# Heavy-chain and light-chain contacts on the helical face of a thiamine-binding protein

The most distinctive residue of this site was an arginine on a target helix, flanked by glutamates and met mainly by aromatic light-chain residues. The target was a thiamine-binding protein from Bacillota, and the binder was an antibody Fv. No laboratory test was made: models supplied both the structures and every effect on binding. Numbering is sequential along each chain shown.

Target sequence: MMCGKNPEEHWLSCQLTFCPLGSETFLDEIEEALEIIRQSGLEYEIGSMSTIVKGPGSEVLALLERIAVTMDERGCRFSMPATLSNLCGLQ

Starting design: VH: QVQLVQSGAEVKKPGASVKVSCETSGYTFTSHGISWVRQAPGHGLEWMGWIHPSNGNTNYAQKLQGRVTMTTDTSTSTAYMELRSLRSDDTAVYYCAREGWGMYGLDYWGQGTLVTVSS VL: DIQMTQSPSSVSASVGDRVTITCRASQGILRFLAWFQHKPGKAPKLLIYAADNLQSGVPSRFSGSGSGTDFTLTISSLQPEDFATYYCQQFFSARSTFGQGTRLEIK

Co-folded model of the target and the binder:
């Protein structure tokens, strides 16, 4: 969509799935990850199997780090497979 | 009703330690992190550090690393902040505050504890 | 650590005035910023979370805006009870930081 607005920006599209592992509170941890994404200010689409996030590459990566730090601070073991693509940045 | 109730004012000499308590109620204690924030007279708010009661994980402000220890007791829903090797510039009001989930900030605060460090 | 710089350091205003306070982060923090009101002898009070979300129980005359590095707190019609010091706080990094504060005085 609005990729590549600034040529010095390295825009990324990221498809991620946040998967808490072995947690009895896993629905809360999923909702917290989603809320971090919603409040980030980045373009996002929450799907049934994954979430897509788009924006300047440094901000996309910072969002992933913020989710990971938050979950580490909670003591939540997780897996978060993520696929990064620069196709949005080529437009 | 979420409440955070702190221990009373303390007067200490330089070199001593102080341990401030923060008893919580009205929510599930292990579901939220607790931050400690202080304000010295004539100064702004200073974040000291954070603890998550579910696992005891902590992060401390760099300038306090090595002098501060934050702990919790889940059986009493109480958080503690201990500051060691006190100096006169540690005179401040010390607050505990609950972190909201996600990026909701520090939504509930204790009433504050005045710690005075003087010779 | 991420530095948060508030402007102005103080402001004097009359009841009914529109007041704007700004906060600038030393690096991008997305929308991970909160605003607090602090009155002498009381605990700080959360006003705005995630840059522009009004906390429950806070009057609608308070609003926040911004993303990235530049953020604004606005009081649309100043009331006598709004005399206080206002702080921004980033919680983007593991080590959070506050701005230095903005003192608001009511004439």

The arginine was target Arg66. In the starting design, light-chain Phe32 lay against it and the backbone of light-chain Phe91 hydrogen-bonded to it. The heavy chain covered the acidic stretch from Asp72 to Arg74 with CDR-H2, and Asp28, Glu32 and Glu35 with CDR-H3. Each design below was compared with the incumbent, the best design so far.

## Heavy-chain loops along Glu32 and Glu73

When the CDR-H2 mutations heavy-chain serine 54 to arginine and asparagine 57 to aspartate were introduced together, predicted affinity for the target fell, and the starting design remained the incumbent. Ser54 had hydrogen-bonded to the backbone of target Arg74, and Asn57 to that of Asp72. The variant's own placement was uncertain. Like charges may have clashed, with arginine brought near Arg74 and aspartate near Asp72.

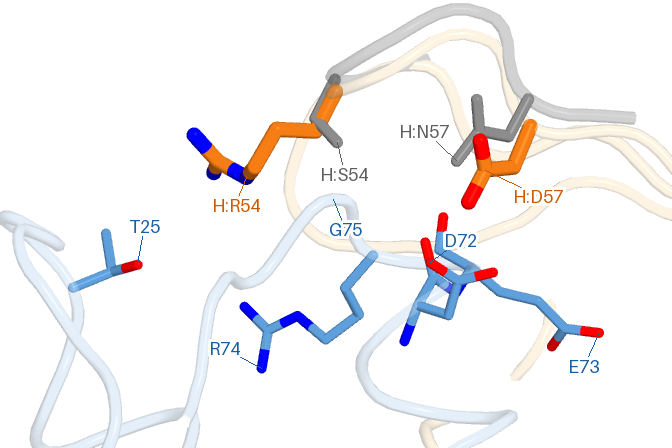
Heavy-chain serine 54 to arginine and asparagine 57 to aspartate, laid onto the earlier design's pose, with old side chains gray, new ones orange and target residues, including Asp72, Glu73 and Arg74, blue. Dashes in these pictures mark polar contacts in a single prediction; the description keeps to bonds found in a majority of the models.

Consider heavy-chain glycine 100 to asparagine with glycine 102 to methionine, both in CDR-H3: the pair was predicted to improve binding, and both mutations were carried forward. The backbone of Gly102 had hydrogen-bonded to target Glu32, whereas Met102 packed against Glu35. Trp101 moved its packing from Asp28 to Glu32, and Tyr104 lost its contacts with Glu35. Residue 100 had no steady contact before or after. The gain may have come from the larger surface methionine offered, though the two mutations were not separated.

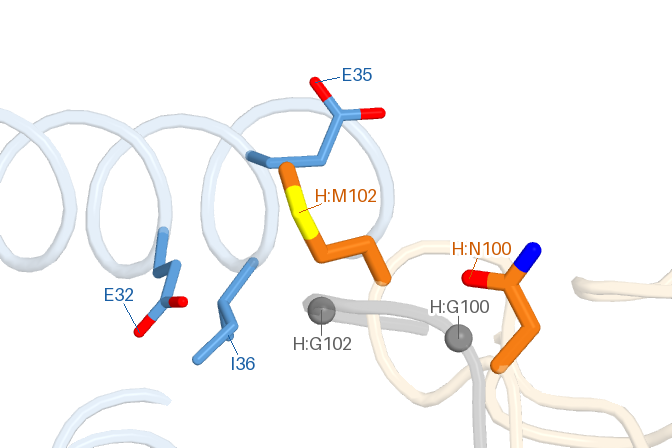
Heavy-chain glycine 102 to methionine and glycine 100 to asparagine, beside target Glu32, Glu35 and Ile36.

Under heavy-chain histidine 52 to phenylalanine, in CDR-H2, the predicted affinity moved upward, and the mutation joined the incumbent. His52 had only grazed target Glu73 and Arg74; Phe52 packed firmly against Arg74. This was a single mutation, so the gain was its own, probably because the phenylalanine ring gave the arginine side chain a better surface to lie on.

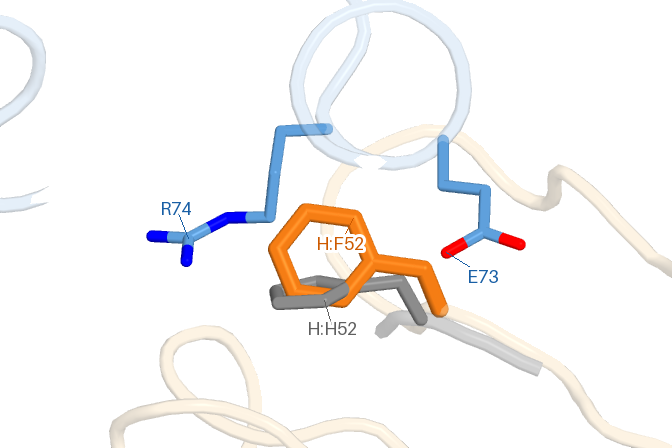
Heavy-chain histidine 52 to phenylalanine, beside target Glu73 and Arg74.

The design with heavy-chain asparagine 59 to aspartate, in CDR-H2, and light-chain alanine 94 to lysine, in CDR-L3, was expected to bind less avidly than the incumbent, which stayed in place. Asn59 had hydrogen-bonded to target Glu73. Asp59 instead set a second negative charge beside it, a likely source of repulsion. Lys94 packed on Val69 and Glu73, where Ala94 had made only slight contact, but the pair as a whole still lost.

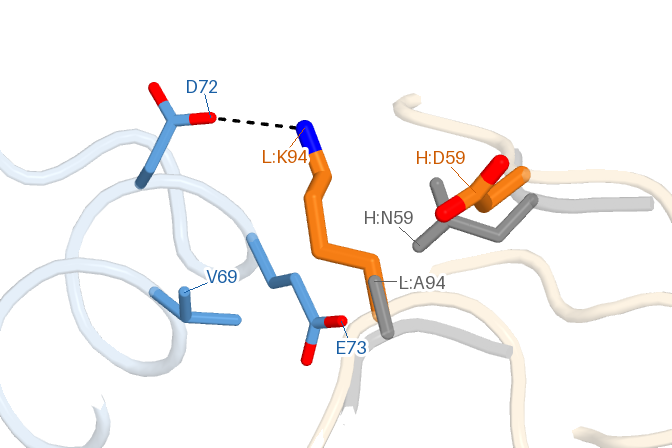
Light-chain alanine 94 to lysine and heavy-chain asparagine 59 to aspartate, beside target Val69, Asp72 and Glu73.

## Light-chain CDR-L1 around Arg66

When heavy-chain phenylalanine 52 to tryptophan and asparagine 57 to tyrosine were combined with light-chain phenylalanine 32 to asparagine and phenylalanine 91 to aspartate, predicted affinity fell steeply, and none was kept. In the incumbent, Phe52 packed on target Arg74, Asn57 hydrogen-bonded to the backbone of Asp72 and Glu73, light-chain Phe32 packed on Ser40 and Arg66, and the backbone of Phe91 bonded to Arg66. The model gave no dependable placement for the replacements. Asparagine 32 lacks an aromatic ring to lay against Arg66, which may have contributed, but four simultaneous changes cannot be ranked.

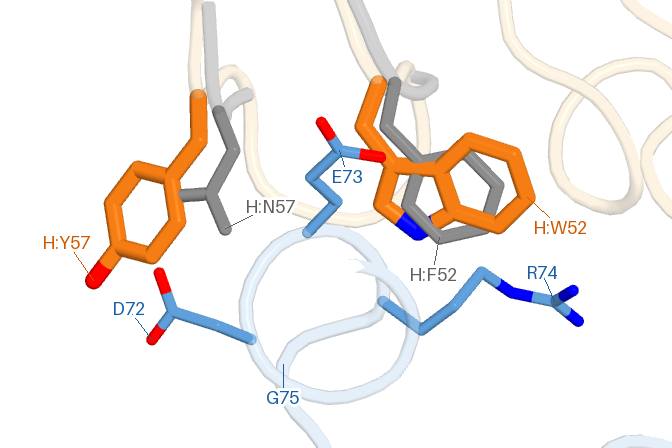
Heavy-chain asparagine 57 to tyrosine and phenylalanine 52 to tryptophan, laid onto the earlier design's pose, near target Asp72, Glu73, Arg74 and Gly75.

Consider light-chain phenylalanine 32 to glycine, in CDR-L1, with serine 93 to glutamine, in CDR-L3: the pair was predicted to worsen binding greatly, and the incumbent stood. Phe32 had covered target Ser40 and Arg66, while Ser93 had only skimmed Arg66. Glycine has no side chain with which to cover them, a plausible cause, although the new interface was not reliably modelled and the share due to glutamine 93 is unknown.

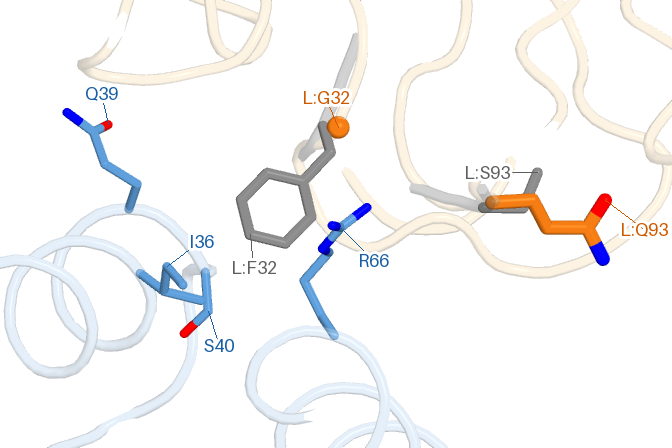
Light-chain phenylalanine 32 to glycine and serine 93 to glutamine, laid onto the earlier design's pose, near target Ile36, Gln39, Ser40 and Arg66.

Under light-chain phenylalanine 32 to isoleucine alone, predicted affinity moved far downward, and phenylalanine was retained. Here the loss belonged to position 32 itself. Isoleucine is greasy but not aromatic, so the packing on target Ser40 and Arg66 probably depended on the flat ring and not merely on hydrophobic character. The pose of the variant was too uncertain to show what replaced that packing.

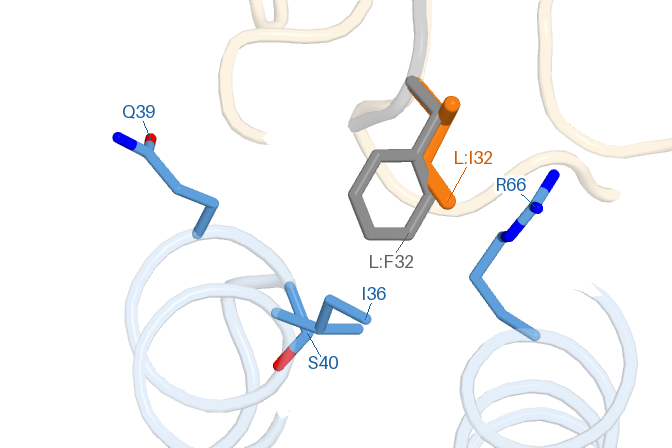
Light-chain phenylalanine 32 to isoleucine, laid onto the earlier design's pose, near target Ile36, Gln39, Ser40 and Arg66.

The design with heavy-chain phenylalanine 52 to glutamate, in CDR-H2, and light-chain leucine 30 to methionine, in CDR-L1, was expected to bind far less avidly than the incumbent, which was unchanged. Phe52 had packed on target Arg74, and Leu30 on Ser40, Glu59, Ala62 and Leu63. Neither new side chain was placed with confidence. Glutamate has the opposite charge to Arg74 but also lies near Glu73, so repulsion there may have played a part; the methionine's share was not isolated.

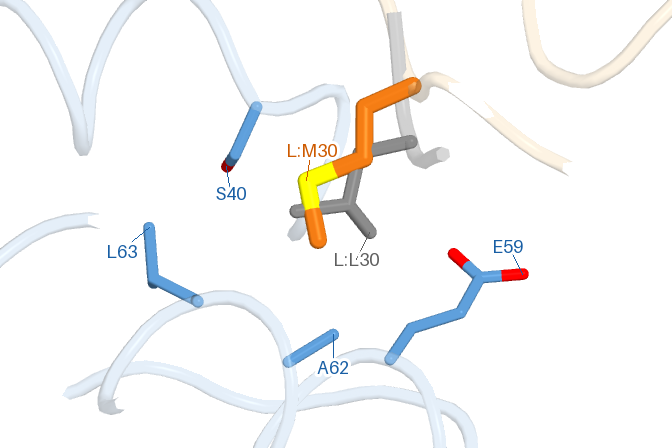
Light-chain leucine 30 to methionine, beside target Ser40, Glu59, Ala62 and Leu63.

## Both chains across the helical face

When heavy-chain methionine 102 to phenylalanine, in CDR-H3, and light-chain serine 93 to aspartate, in CDR-L3, were introduced, predicted affinity fell, and neither was adopted. Phe102 still packed on target Glu35, as Met102 had. Asp93 lost even the faint touch that Ser93 had made with Arg66. These contacts do not explain the size of the result, nor which mutation was responsible.

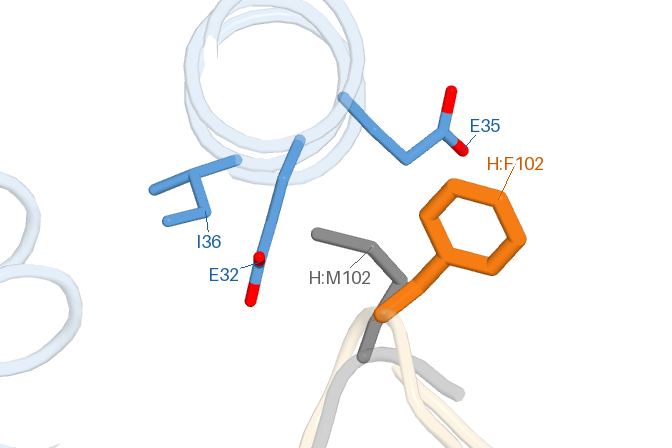
Heavy-chain methionine 102 to phenylalanine, beside target Glu32, Glu35 and Ile36.

Consider heavy-chain asparagine 57 to glutamine, in CDR-H2, with light-chain phenylalanine 91 to asparagine, in CDR-L3: the pair was predicted to worsen binding, and the incumbent held. Asn57 had hydrogen-bonded to the backbone of target Asp72 and Glu73, but Gln57 only brushed them. Asn91 kept the backbone hydrogen bond to Arg66, and heavy-chain Tyr104 gained packing on Ile36. The longer glutamine probably fitted less well at position 57, though the pair was not split.

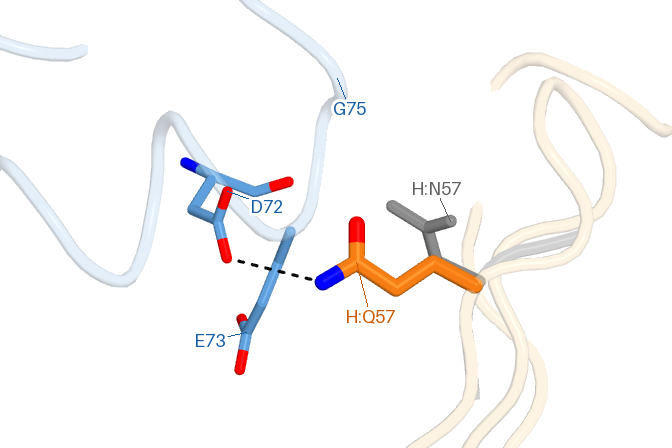
Heavy-chain asparagine 57 to glutamine, beside target Asp72, Glu73 and Gly75.

Under light-chain arginine 31 to histidine, in CDR-L1, and phenylalanine 92 to histidine, in CDR-L3, predicted affinity moved sharply downward, and both were dropped. Arg31 had hydrogen-bonded to the backbone of target Gln39 and packed on Gln39, Ser40 and Gly41. Phe92 had packed on Ala62 and Arg66, with a backbone hydrogen bond to Arg66. Histidine is shorter than arginine and may not have spanned the same surface, but the variant's contacts were not resolved.

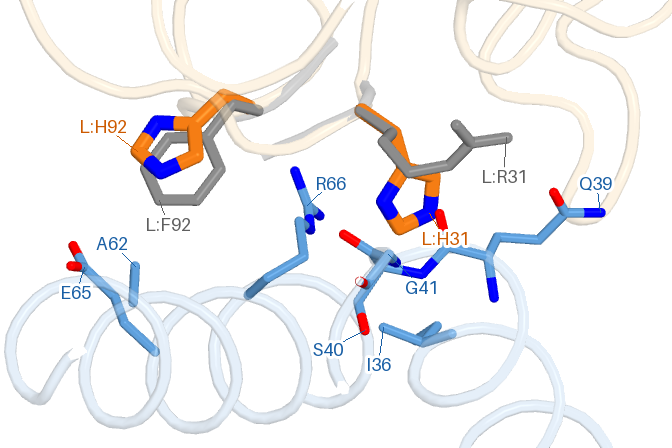
Light-chain phenylalanine 92 to histidine and arginine 31 to histidine, laid onto the earlier design's pose, near target Gln39, Ser40, Gly41, Ala62 and Arg66.

The design with heavy-chain asparagine 59 to aspartate and light-chain arginine 31 to aspartate, phenylalanine 32 to leucine and serine 93 to threonine was expected to bind much less avidly than the incumbent, which remained. At stake were the Asn59 hydrogen bond to target Glu73, the Arg31 contacts around Gln39, the Phe32 packing on Ser40 and Arg66, and a marginal touch from Ser93. The model offered no trustworthy new arrangement. Leucine, like isoleucine, lacks an aromatic ring, a likely but unisolated part of the loss.

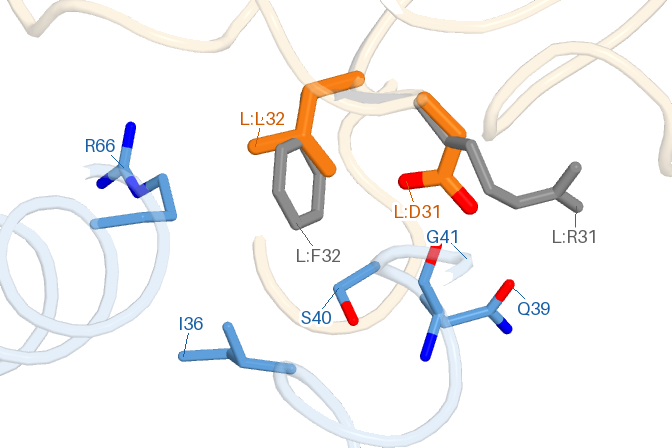
Light-chain arginine 31 to aspartate and phenylalanine 32 to leucine, laid onto the earlier design's pose, near target Gln39, Ser40, Gly41 and Arg66.

## Heavy-chain CDR-H2 and the light-chain loops

When heavy-chain asparagine 55 to glutamine, in CDR-H2, was introduced alone, predicted affinity fell, and asparagine was kept. Asn55 had hydrogen-bonded to the backbone of target Glu73 and Arg74. Gln55 packed on Gly75 instead, and Asn59 lost its hydrogen bond to Glu73. New packing of Tyr104 on Ile36 evidently did not compensate. The extra length of glutamine probably displaced the polar group from its partners.

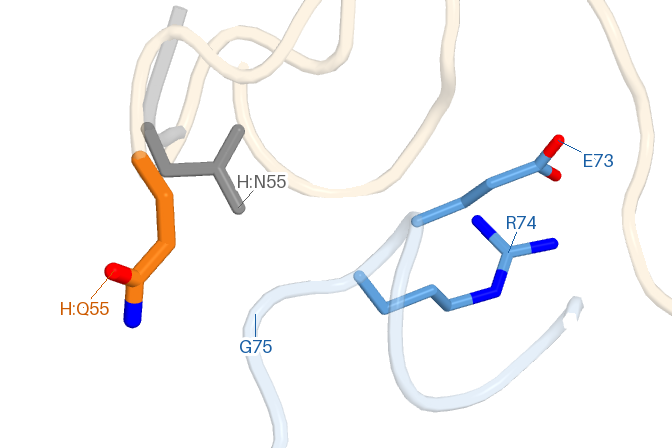
Heavy-chain asparagine 55 to glutamine, beside target Glu73, Arg74 and Gly75.

Consider light-chain phenylalanine 91 to alanine with serine 93 to tyrosine, both in CDR-L3: the pair was predicted to improve binding greatly, and both entered the incumbent. Ala91 kept the backbone hydrogen bond to target Arg66. Tyr93 hydrogen-bonded to and packed on Glu65, where Ser93 had merely touched Arg66. Heavy-chain Met102 gained a backbone hydrogen bond to Arg66, and Met103 packed on Glu35 and Gln39, while Asn57 lost its bond to Asp72 and Asn59 its bond to Glu73. Tyrosine's size and polar group probably helped, though alanine's share is unknown.

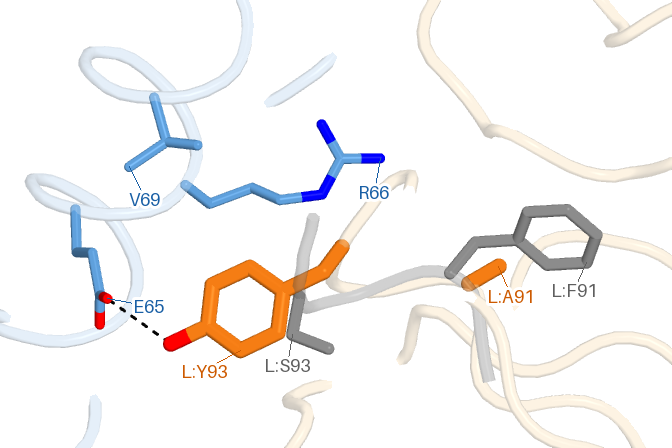
Light-chain serine 93 to tyrosine and phenylalanine 91 to alanine, beside target Glu65, Arg66 and Val69.

Under light-chain leucine 30 to tryptophan, in CDR-L1, predicted affinity moved far downward, and leucine stayed. Leu30 had packed on target Ser40, Glu59, Ala62 and Leu63. Tryptophan is much bulkier and may have been too large for that space, although its position was not confidently predicted.

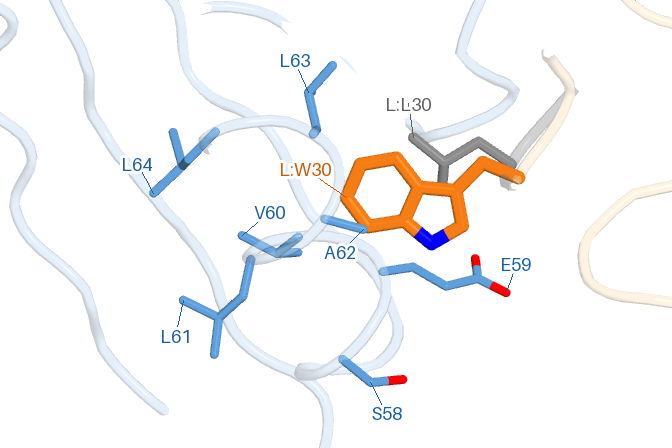
Light-chain leucine 30 to tryptophan, laid onto the earlier design's pose, near target Glu59, Ala62 and Leu63.

## Heavy-chain CDR-H1 and CDR-H3

The design with heavy-chain serine 31 to arginine, in CDR-H1, and tryptophan 101 to serine, tyrosine 104 to asparagine and glycine 105 to lysine, in CDR-H3, was expected to bind more avidly than the incumbent, and all four were carried forward. Arg31 formed a salt bridge with target Asp28, where Ser31 had only grazed Arg74. Ser101 packed on Arg74 but gave up Trp101's contacts with Glu32. Asn104 barely met Arg66, losing Tyr104's contacts with Thr70 and Glu73, and Lys105 had no steady contact. The new charge pairing may have outweighed these losses, but no mutation was tested alone.

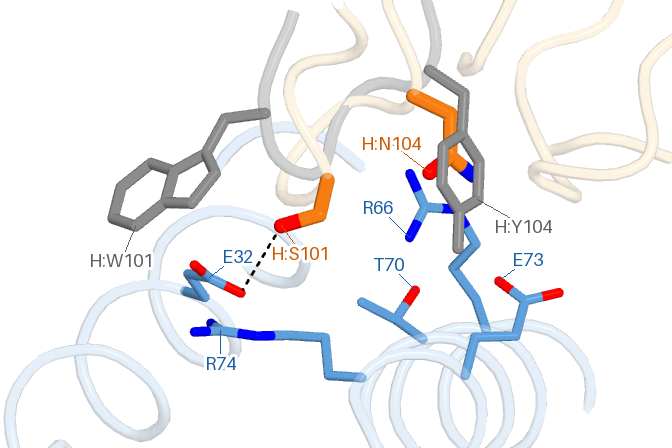
Heavy-chain tryptophan 101 to serine and tyrosine 104 to asparagine, beside target Glu32, Arg66, Thr70, Glu73 and Arg74.

This last design was the overall best, predicted to bind far better than the starting design, with a confidently modelled interface.

Final design: VH: QVQLVQSGAEVKKPGASVKVSCETSGYTFTRHGISWVRQAPGHGLEWMGWIFPSNGNTNYAQKLQGRVTMTTDTSTSTAYMELRSLRSDDTAVYYCARENSMMNKLDYWGQGTLVTVSS VL: DIQMTQSPSSVSASVGDRVTITCRASQGILRFLAWFQHKPGKAPKLLIYAADNLQSGVPSRFSGSGSGTDFTLTISSLQPEDFATYYCQQAFYARSTFGQGTRLEIK

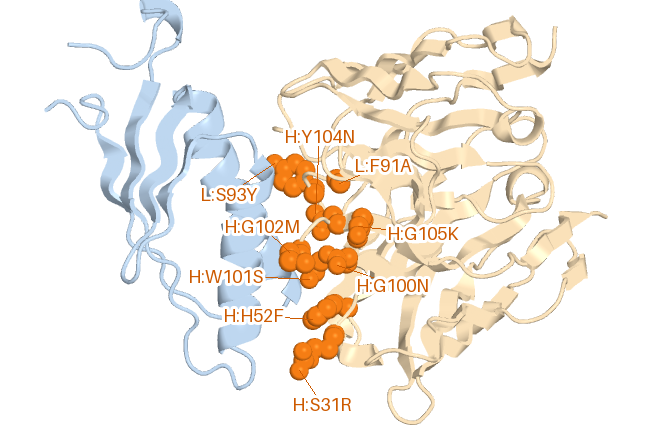
The whole final complex, with the target pale blue, the binder pale orange and the side chains that differ from the start as orange spheres.

## What this target favored in a binder

The predictions favored an aromatic ring at light-chain 32 against target Arg66: isoleucine alone was very costly, and glycine, asparagine and leucine all appeared in designs that lost heavily. They favored leucine at light-chain 30, since tryptophan alone failed badly. Arginine at light-chain 31 and phenylalanine at 92 looked worth keeping, though their replacements were tested only in combinations.

On the heavy chain, phenylalanine at 52 suited Arg74 better than histidine, and asparagine at 55 outperformed glutamine. Asparagine at 57 and 59 was also favored, with less certainty; aspartate near Asp72 and Glu73 was best avoided. Methionine at 102, tyrosine at light-chain 93 and arginine at heavy-chain 31, facing Glu35, Glu65 and Asp28 respectively, each arrived in a winning combination, so their separate worth remains open. Light-chain 91 appeared to act through its backbone, which alanine preserved.